The starting design is a 64-residue minibinder that lays its first strand alongside a strand of its target, an Asp23 family protein from Pseudonocardiaceae.

Target sequence: MAPPARPTDHPPDRLSATADAVGAAVLGHPAVVRLDGGAFGTVATHLPGRRVVGVQLGGPGDTVTVSVVLALGAAIPEVGDQLRERVRAVAGPVPVDVHVNDVEPLPVESPPTEPVPVRAPPREPP

Starting binder: SNVIEIIDTLSVKPLLPPKVAENSIRQGIEYYRKKYGDNIEITLDREVFPDGTQIIKMTVKVYQ

Folding the sequences together gives this model.
Amino acid sequence: MAPPARPTDHPPDRLSATADAVGAAVLGHPAVVRLDGGAFGTVATHLPGRRVVGVQLGGPGDTVTVSVVLALGAAIPEVGDQLRERVRAVAGPVPVDVHVNDVEPLPVESPPTEPVPVRAPPREPP
Amino acid sequence: SNVIEIIDTLSVKPLLPPKVAENSIRQGIEYYRKKYGDNIEITLDREVFPDGTQIIKMTVKVYQ
């Protein structure tokens, strides 16, 4: 007998797809440095042979928890709310808890291309 | 009654400036009151661990 199919159930391939999509949506926010397992390393979705760290899917209709490191200077409550919106766009209309586990500088970007700065000019010849 | 519950959790490591937690709490109260008006309840819970880490949980209940 096949198990009943419900829209809120997470069969194994859907669990993997949803967990990955939530993680990607969270990581796409410009203030997010990385996903993180939380203060106790417990926020994760466990999949065959791997984990999606920083994303914990609940049962059907249950809270989704995301756990992040945010950029220094981020407006933490506003970013948290924006993350909830992104998660719901992917995972549906569920409650979303946001854990901010640390703040760090964003990774260094390559500097924008500038006109070549004047490097120490050659010593002026006589 | 209809209640929306929002939970924001912040872990403050010992090396972070002390003002990070203070600013986040103040900004959160201002943000949620501006967004949802006066019919909200904000609760703060703080736990301090032996390594000096603080976990601050802000629970916002929005009554509709």
């Amino acid at each position: 007998m096949a198990p009943p199919a419900r829209p809120t159930d997470h069969p194994p391939d859907r669990l993997s797809a949803t967990a990955d999509a939530v993680g990607a949506a969270v990581l796409g926010h410009p203030a997010v440095v990385r996903l993180d397992g939380g203060a106790f390393g417990t926020v994760a979705t466990h999949l065959p042979g791997r984990r999606v760290v920083g994303v914990q899917l609940g049962g059907p209709g249950d809270t989704v928890t995301v756990s992040v490191v945010l950029a220094l200077g981020a407006a933490i409550p506003e970013v948290g709310d924006q993350l909830r919106e992104r998660v719901r766009a992917v995972a549906g209309p569920v409650p979303v808890d946001v854990h901010v586990n640390d703040v760090e500088p964003l990774p260094v970007e390559s500097p924008p291309t500038e006109p070549v700065p004047v490097r120490a000019p050659p010593r002026e010849p006589p | 009654s209809n209640v929306i519950e929002i939970i924001d959790t912040l872990s403050v490591k010992p090396l972070l400036p002390p003002k990070v937690a203070e600013n986040s709490i103040r900004q959160g109260i201002e943000y949620y009151r501006k967004k949802y008006g006066d019919n909200i309840e904000i609760t703060l819970d703080r736990e301090v661990f032996p390594d000096g880490t603080q976990i601050i949980k802000m629970t916002v209940k929005v009554y509709q």

Backbone hydrogen bonds join binder Thr9 and Ser11 to the target strand around Val98 and Val100. The binder's helix reaches from target Val103 to a helical patch carrying Pro77, Asp81 and Arg84. All structures and binding effects here are computed estimates, and none has been tested by experiment.

What does K13S do? Binder Lys13 sits in a loop, just grazing target Asn101 and Asp102.

Result: Predicted binding is about the same, and the starting design remains the current lead. Ser13 hydrogen bonds to the backbone of target Val100 and Asn101, but binder Thr9 loses a backbone bond, so gains and losses may cancel.

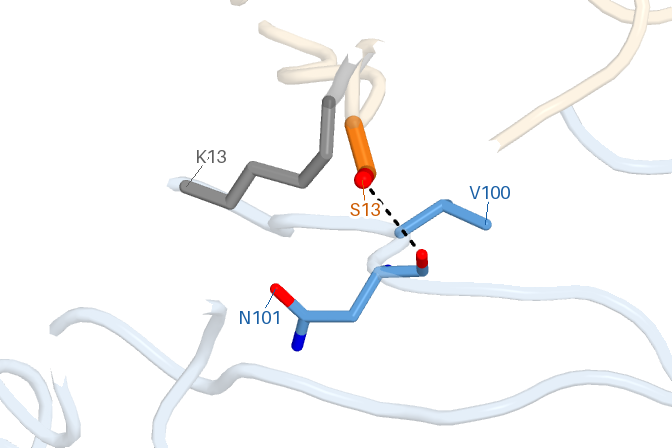
K13S near target Val100 and Asn101, with the old binder laid onto the new pose, the old side chain gray, the new one orange and target residues blue. Only one of the repeated predictions is pictured each time, with dashes for its possible hydrogen bonds; some don't hold up in repeat predictions, and the text doesn't count them.

How does V20L fare? Val20, in the binder's helix, rests against target Val103.

Result: This variant is predicted to bind much more tightly and becomes the current lead. Leu20 meets the same Val103, so the contacts alone don't explain the gain. Its longer hydrophobic side chain may fill the space better.

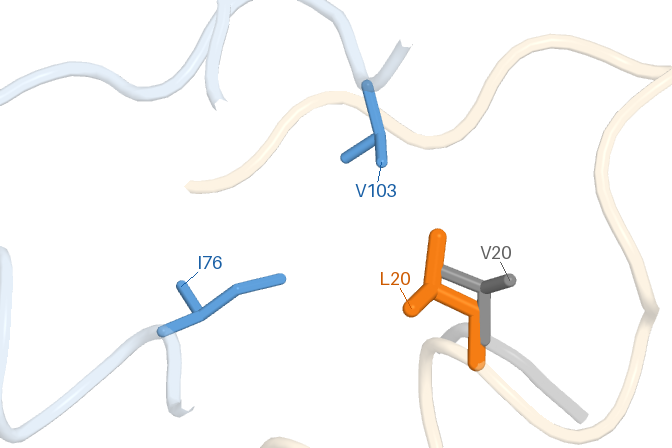
V20L with target Ile76 and Val103.

What happens with K13M? In the current lead, Lys13 hydrogen bonds to the backbone of target Asn101.

Result: The variant is predicted to bind much more weakly, so lysine stays. Met13 loses that bond and only brushes target Ala39 and Asn101. This spot may prefer a polar side chain, which would also fit the earlier tolerance of serine.

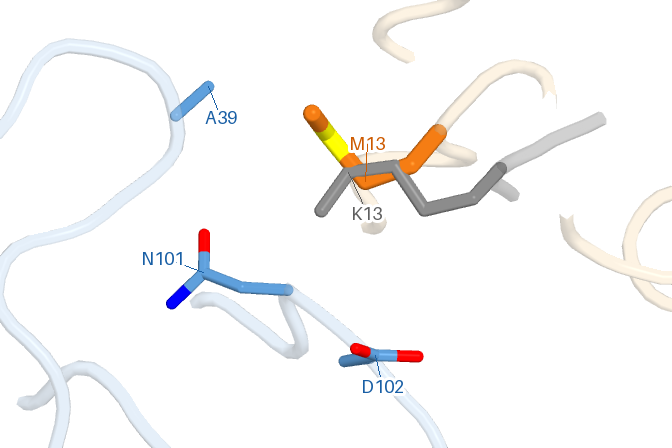
K13M with target Ala39, Asn101 and Asp102.

What about L16N, in the same loop? Binder Leu16 makes only glancing contact with target Asp102 and Val103.

Result: Predicted to bind much more tightly, this variant takes over as the current lead. Asn16 hydrogen bonds to target Asp102, and among other additions, binder Pro17 settles against target Leu72. An amide probably suits the acidic neighbor better than a hydrocarbon does.

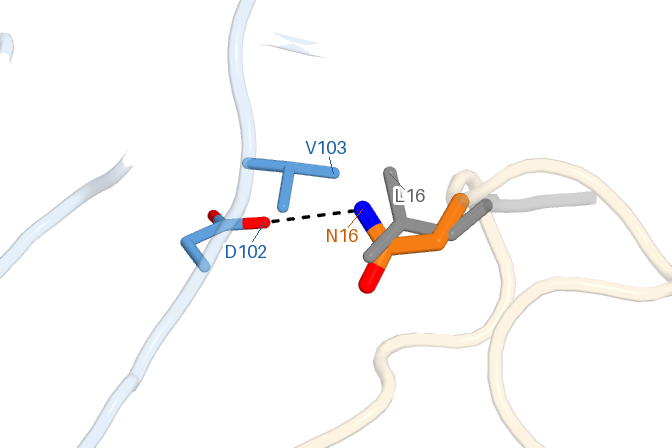
L16N with target Asp102 and Val103.

How does the binder's first strand respond to L10F? Leu10 now lies against target Ile76 and Val100.

Result: With phenylalanine, the design is predicted to bind more weakly, and the edit is dropped. The ring touches the same two residues, so its bulk or shape may be the problem.

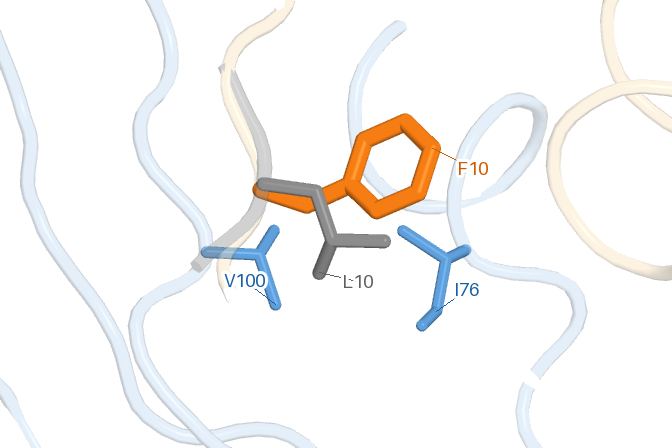
L10F with target Ile76 and Val100.

What comes of S11T/S24F? Binder Ser11 pairs with the backbone of target Val100 and touches Asn101, while Ser24, in the binder's helix, scarcely reaches target Ile76 and Pro77.

Result: The variant is predicted to bind more tightly, and both edits join the current lead. Thr11 keeps serine's contacts, Phe24 presses against target Ile76 and Pro77, and binder Ile7 gains a backbone bond to target Val98. Covering that hydrophobic patch could help, as could threonine's preference for strands, but neither edit is tested alone.

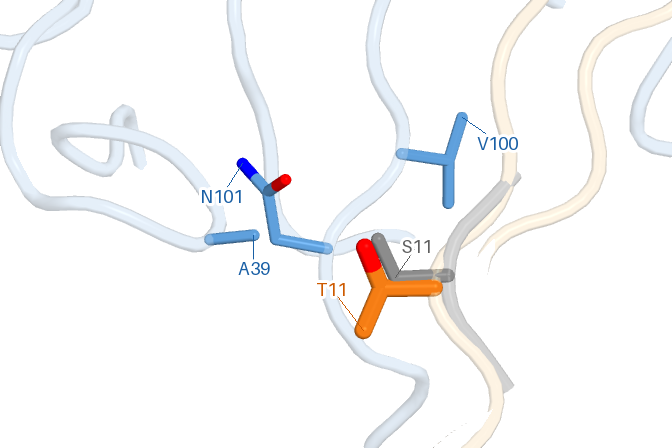
S11T with target Ala39, Val100 and Asn101.

What is the effect of N16V/Q27V? Binder Asn16 hydrogen bonds to target Asp102, and Gln27, in the binder's helix, leans on target Pro77.

Result: This variant is predicted to bind much more weakly and is set aside. Val27 still meets Pro77, but Val16 has no lasting target contact, and binder Lys13 and Pro17 lose packing too. A loosened loop is a plausible cause, though either edit could contribute.

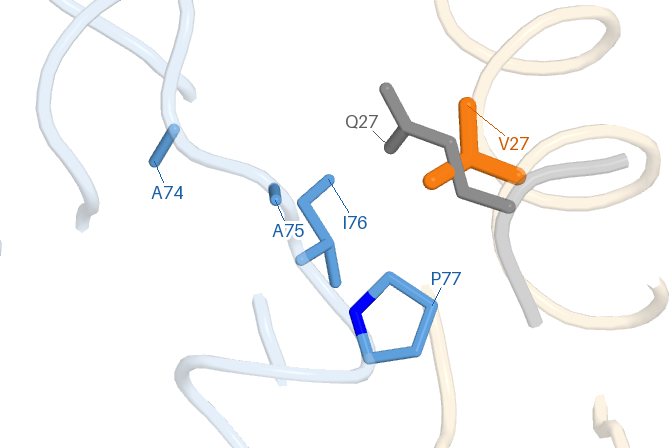
Q27V with target Ala74, Ala75, Ile76 and Pro77.

Where does L10A/F24W take the design? Binder Leu10 contacts target Ile76 and Val100, while binder Phe24 covers target Ile76 and Pro77.

Result: The edited binder is predicted to bind much more weakly, so neither edit is kept. Ala10 hardly reaches Val100, and Trp24 retains Ile76 but loses Pro77. Together they seem to leave the hydrophobic patch poorly covered.

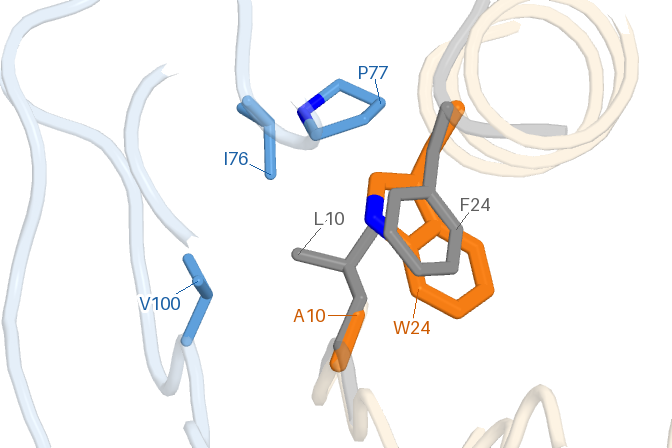
L10A/F24W with target Ile76, Pro77 and Val100.

What does T9Y change? Binder Thr9 forms backbone bonds with target Val98 and Val100 and sits against His99.

Result: Predicted binding hardly moves, and the current lead keeps threonine. Tyr9 makes the same contacts, suggesting that this position works mainly through its backbone.

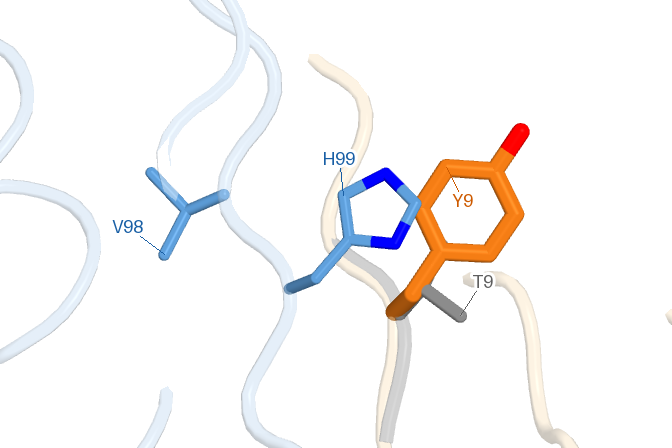
T9Y with target Val98 and His99.

How does L20M/Q27M play out? Along the binder's helix, Leu20 touches target Val103 and Gln27 touches target Pro77.

Result: The variant is predicted to bind more weakly and is not carried forward. Both contacts survive and Met27 adds target Ala75, but binder Leu10 loses target Ile76. That loss or methionine's flexibility might be responsible, and the two edits cannot be separated.

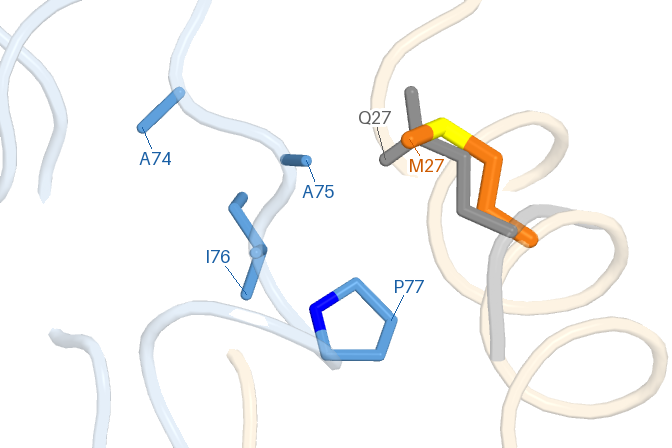
Q27M with target Ala74, Ala75, Ile76 and Pro77.

What follows from D8G? Asp8, on the binder's first strand, forms a salt bridge with target Arg84.

Result: Predicted binding is essentially unchanged, and the current lead stands. Gly8 gives up the bridge and only skims target Arg84 and Val98. The bridge may add little, as often happens when water competes for charged groups.

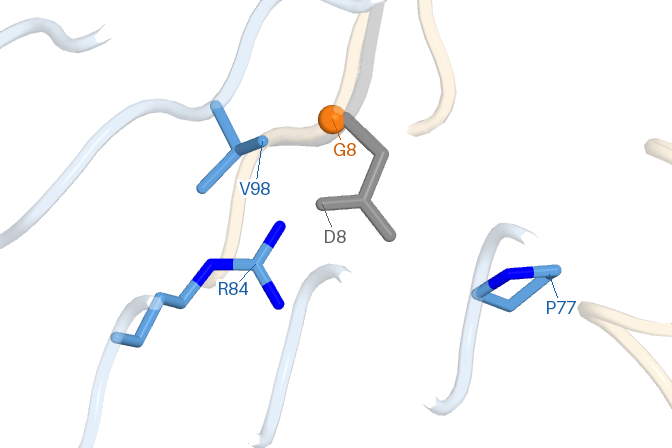
D8G with target Pro77, Arg84 and Val98.

And Y32F? Tyr32, in the binder's helix, hydrogen bonds to the same target Arg84.

Result: The variant is predicted to bind about as tightly, so tyrosine stays. Lacking the hydroxyl, Phe32 loses the bond and rests on target Pro77. Either the bond matters little or the new packing may offset it.

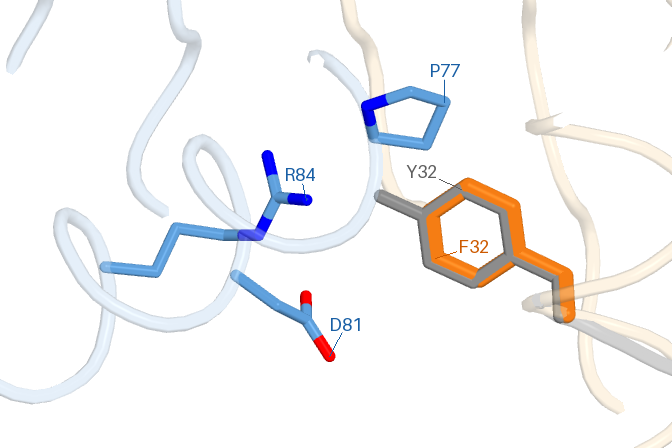
Y32F with target Pro77, Asp81 and Arg84.

What does L10F do now that the binder carries Thr11 and Phe24? Leu10 still contacts target Ile76 and Val100.

Result: Again the design is predicted to bind more weakly, and leucine is retained. Phe10 additionally reaches target Val103, but binder Leu20 loses that residue and binder Pro17 loses target Leu72. The ring may be crowding its neighbors.

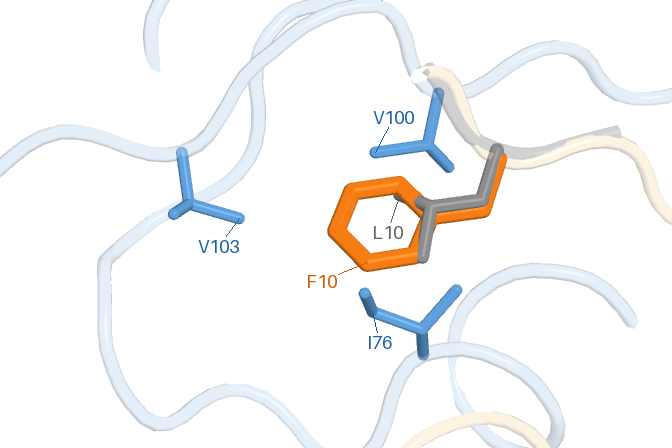
L10F with target Ile76, Val100 and Val103.

How does T11L/Y31R compare? Binder Thr11 pairs with target Val100 and touches Asn101. Tyr31, in the binder's helix, lies against target Glu78 and Asp81, hydrogen bonding to the latter.

Result: Predicted binding stays level, and neither edit is adopted. Leu11 keeps the backbone bond and adds target Ala39, while Arg31 forms a salt bridge with target Asp81 and adds Pro77. Both may be fair substitutes, or their effects may cancel.

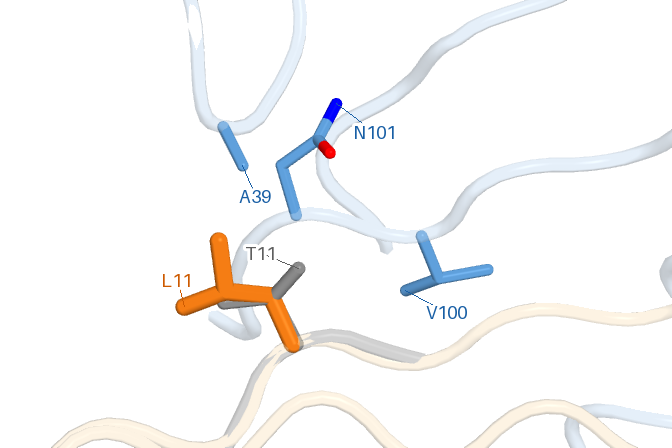
T11L with target Ala39, Val100 and Asn101.

What happens with K13S/Q27G? Binder Lys13 now forms a salt bridge with target Asp102, and binder Gln27 rests on target Pro77.

Result: This variant is predicted to bind more weakly, leaving the current lead in place. Ser13 makes no consistent contact, Gly27 barely reaches Pro77, and binder Leu10 and Phe24 lose some packing. Serine was tolerated in the starting design, but Lys13 had no bridge to lose there. The missing bridge and glycine's tendency to loosen helices could both matter.

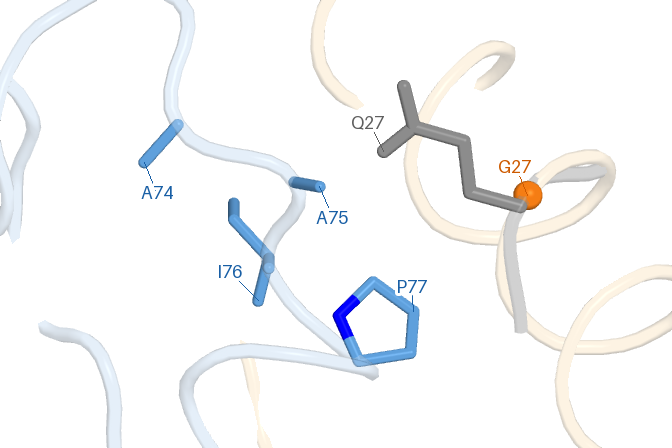
Q27G with target Ala74, Ala75, Ile76 and Pro77.

What about L10I, an exchange of isomers? Binder Leu10 spans target Ile76 and Val100.

Result: The isoleucine variant is predicted to bind more weakly and is dropped. Ile10 keeps Val100 but misses Ile76, perhaps because it branches closer to the backbone.

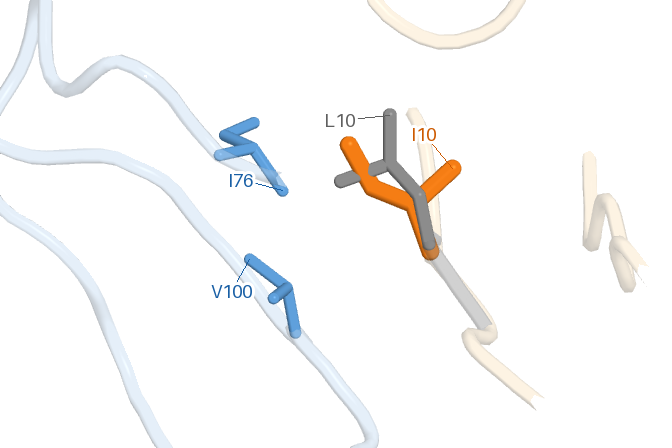
L10I with target Ile76 and Val100.

The best design overall carries S11T/L16N/V20L/S24F and is predicted to bind much more tightly than the start, with a confidently modeled interface.

Final binder: SNVIEIIDTLTVKPLNPPKLAENFIRQGIEYYRKKYGDNIEITLDREVFPDGTQIIKMTVKVYQ

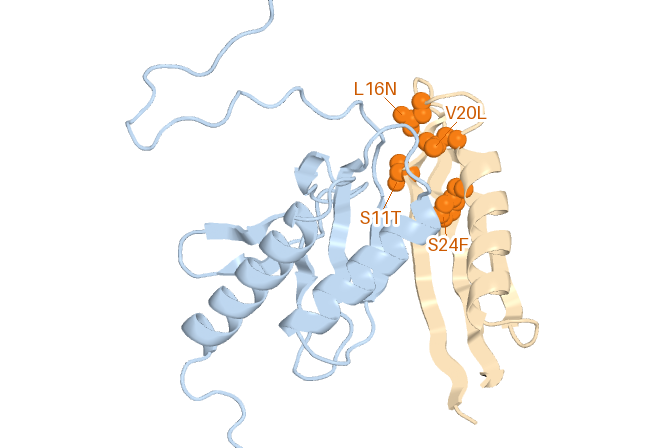
The final complex, with the target pale blue, the binder pale orange and side chains that differ from the start as orange spheres.

For this target, the predictions favor a binder strand that pairs with target Val98 and Val100 through the backbone of positions 7, 9 and 11, with some freedom of side chain at 9. Beside it they favor well-fitted hydrophobic residues: leucine at 10 against target Ile76 and Val100, and leucine at 20 against target Val103. Phenylalanine at 24 covers target Ile76 and Pro77, although its predicted benefit is seen only together with binder Thr11.

In the binder's loop, the predictions favor polar partners for target Asp102, with asparagine at 16 and lysine at 13. The polar contacts from binder positions 8 and 32 to target Arg84 each look dispensable when removed singly. The edits to avoid are phenylalanine or isoleucine at 10 and hydrophobic residues at 13 or 16. Glutamine is the cautious choice at 27, since every variant replacing it is predicted to bind more weakly, though each also carries a second edit.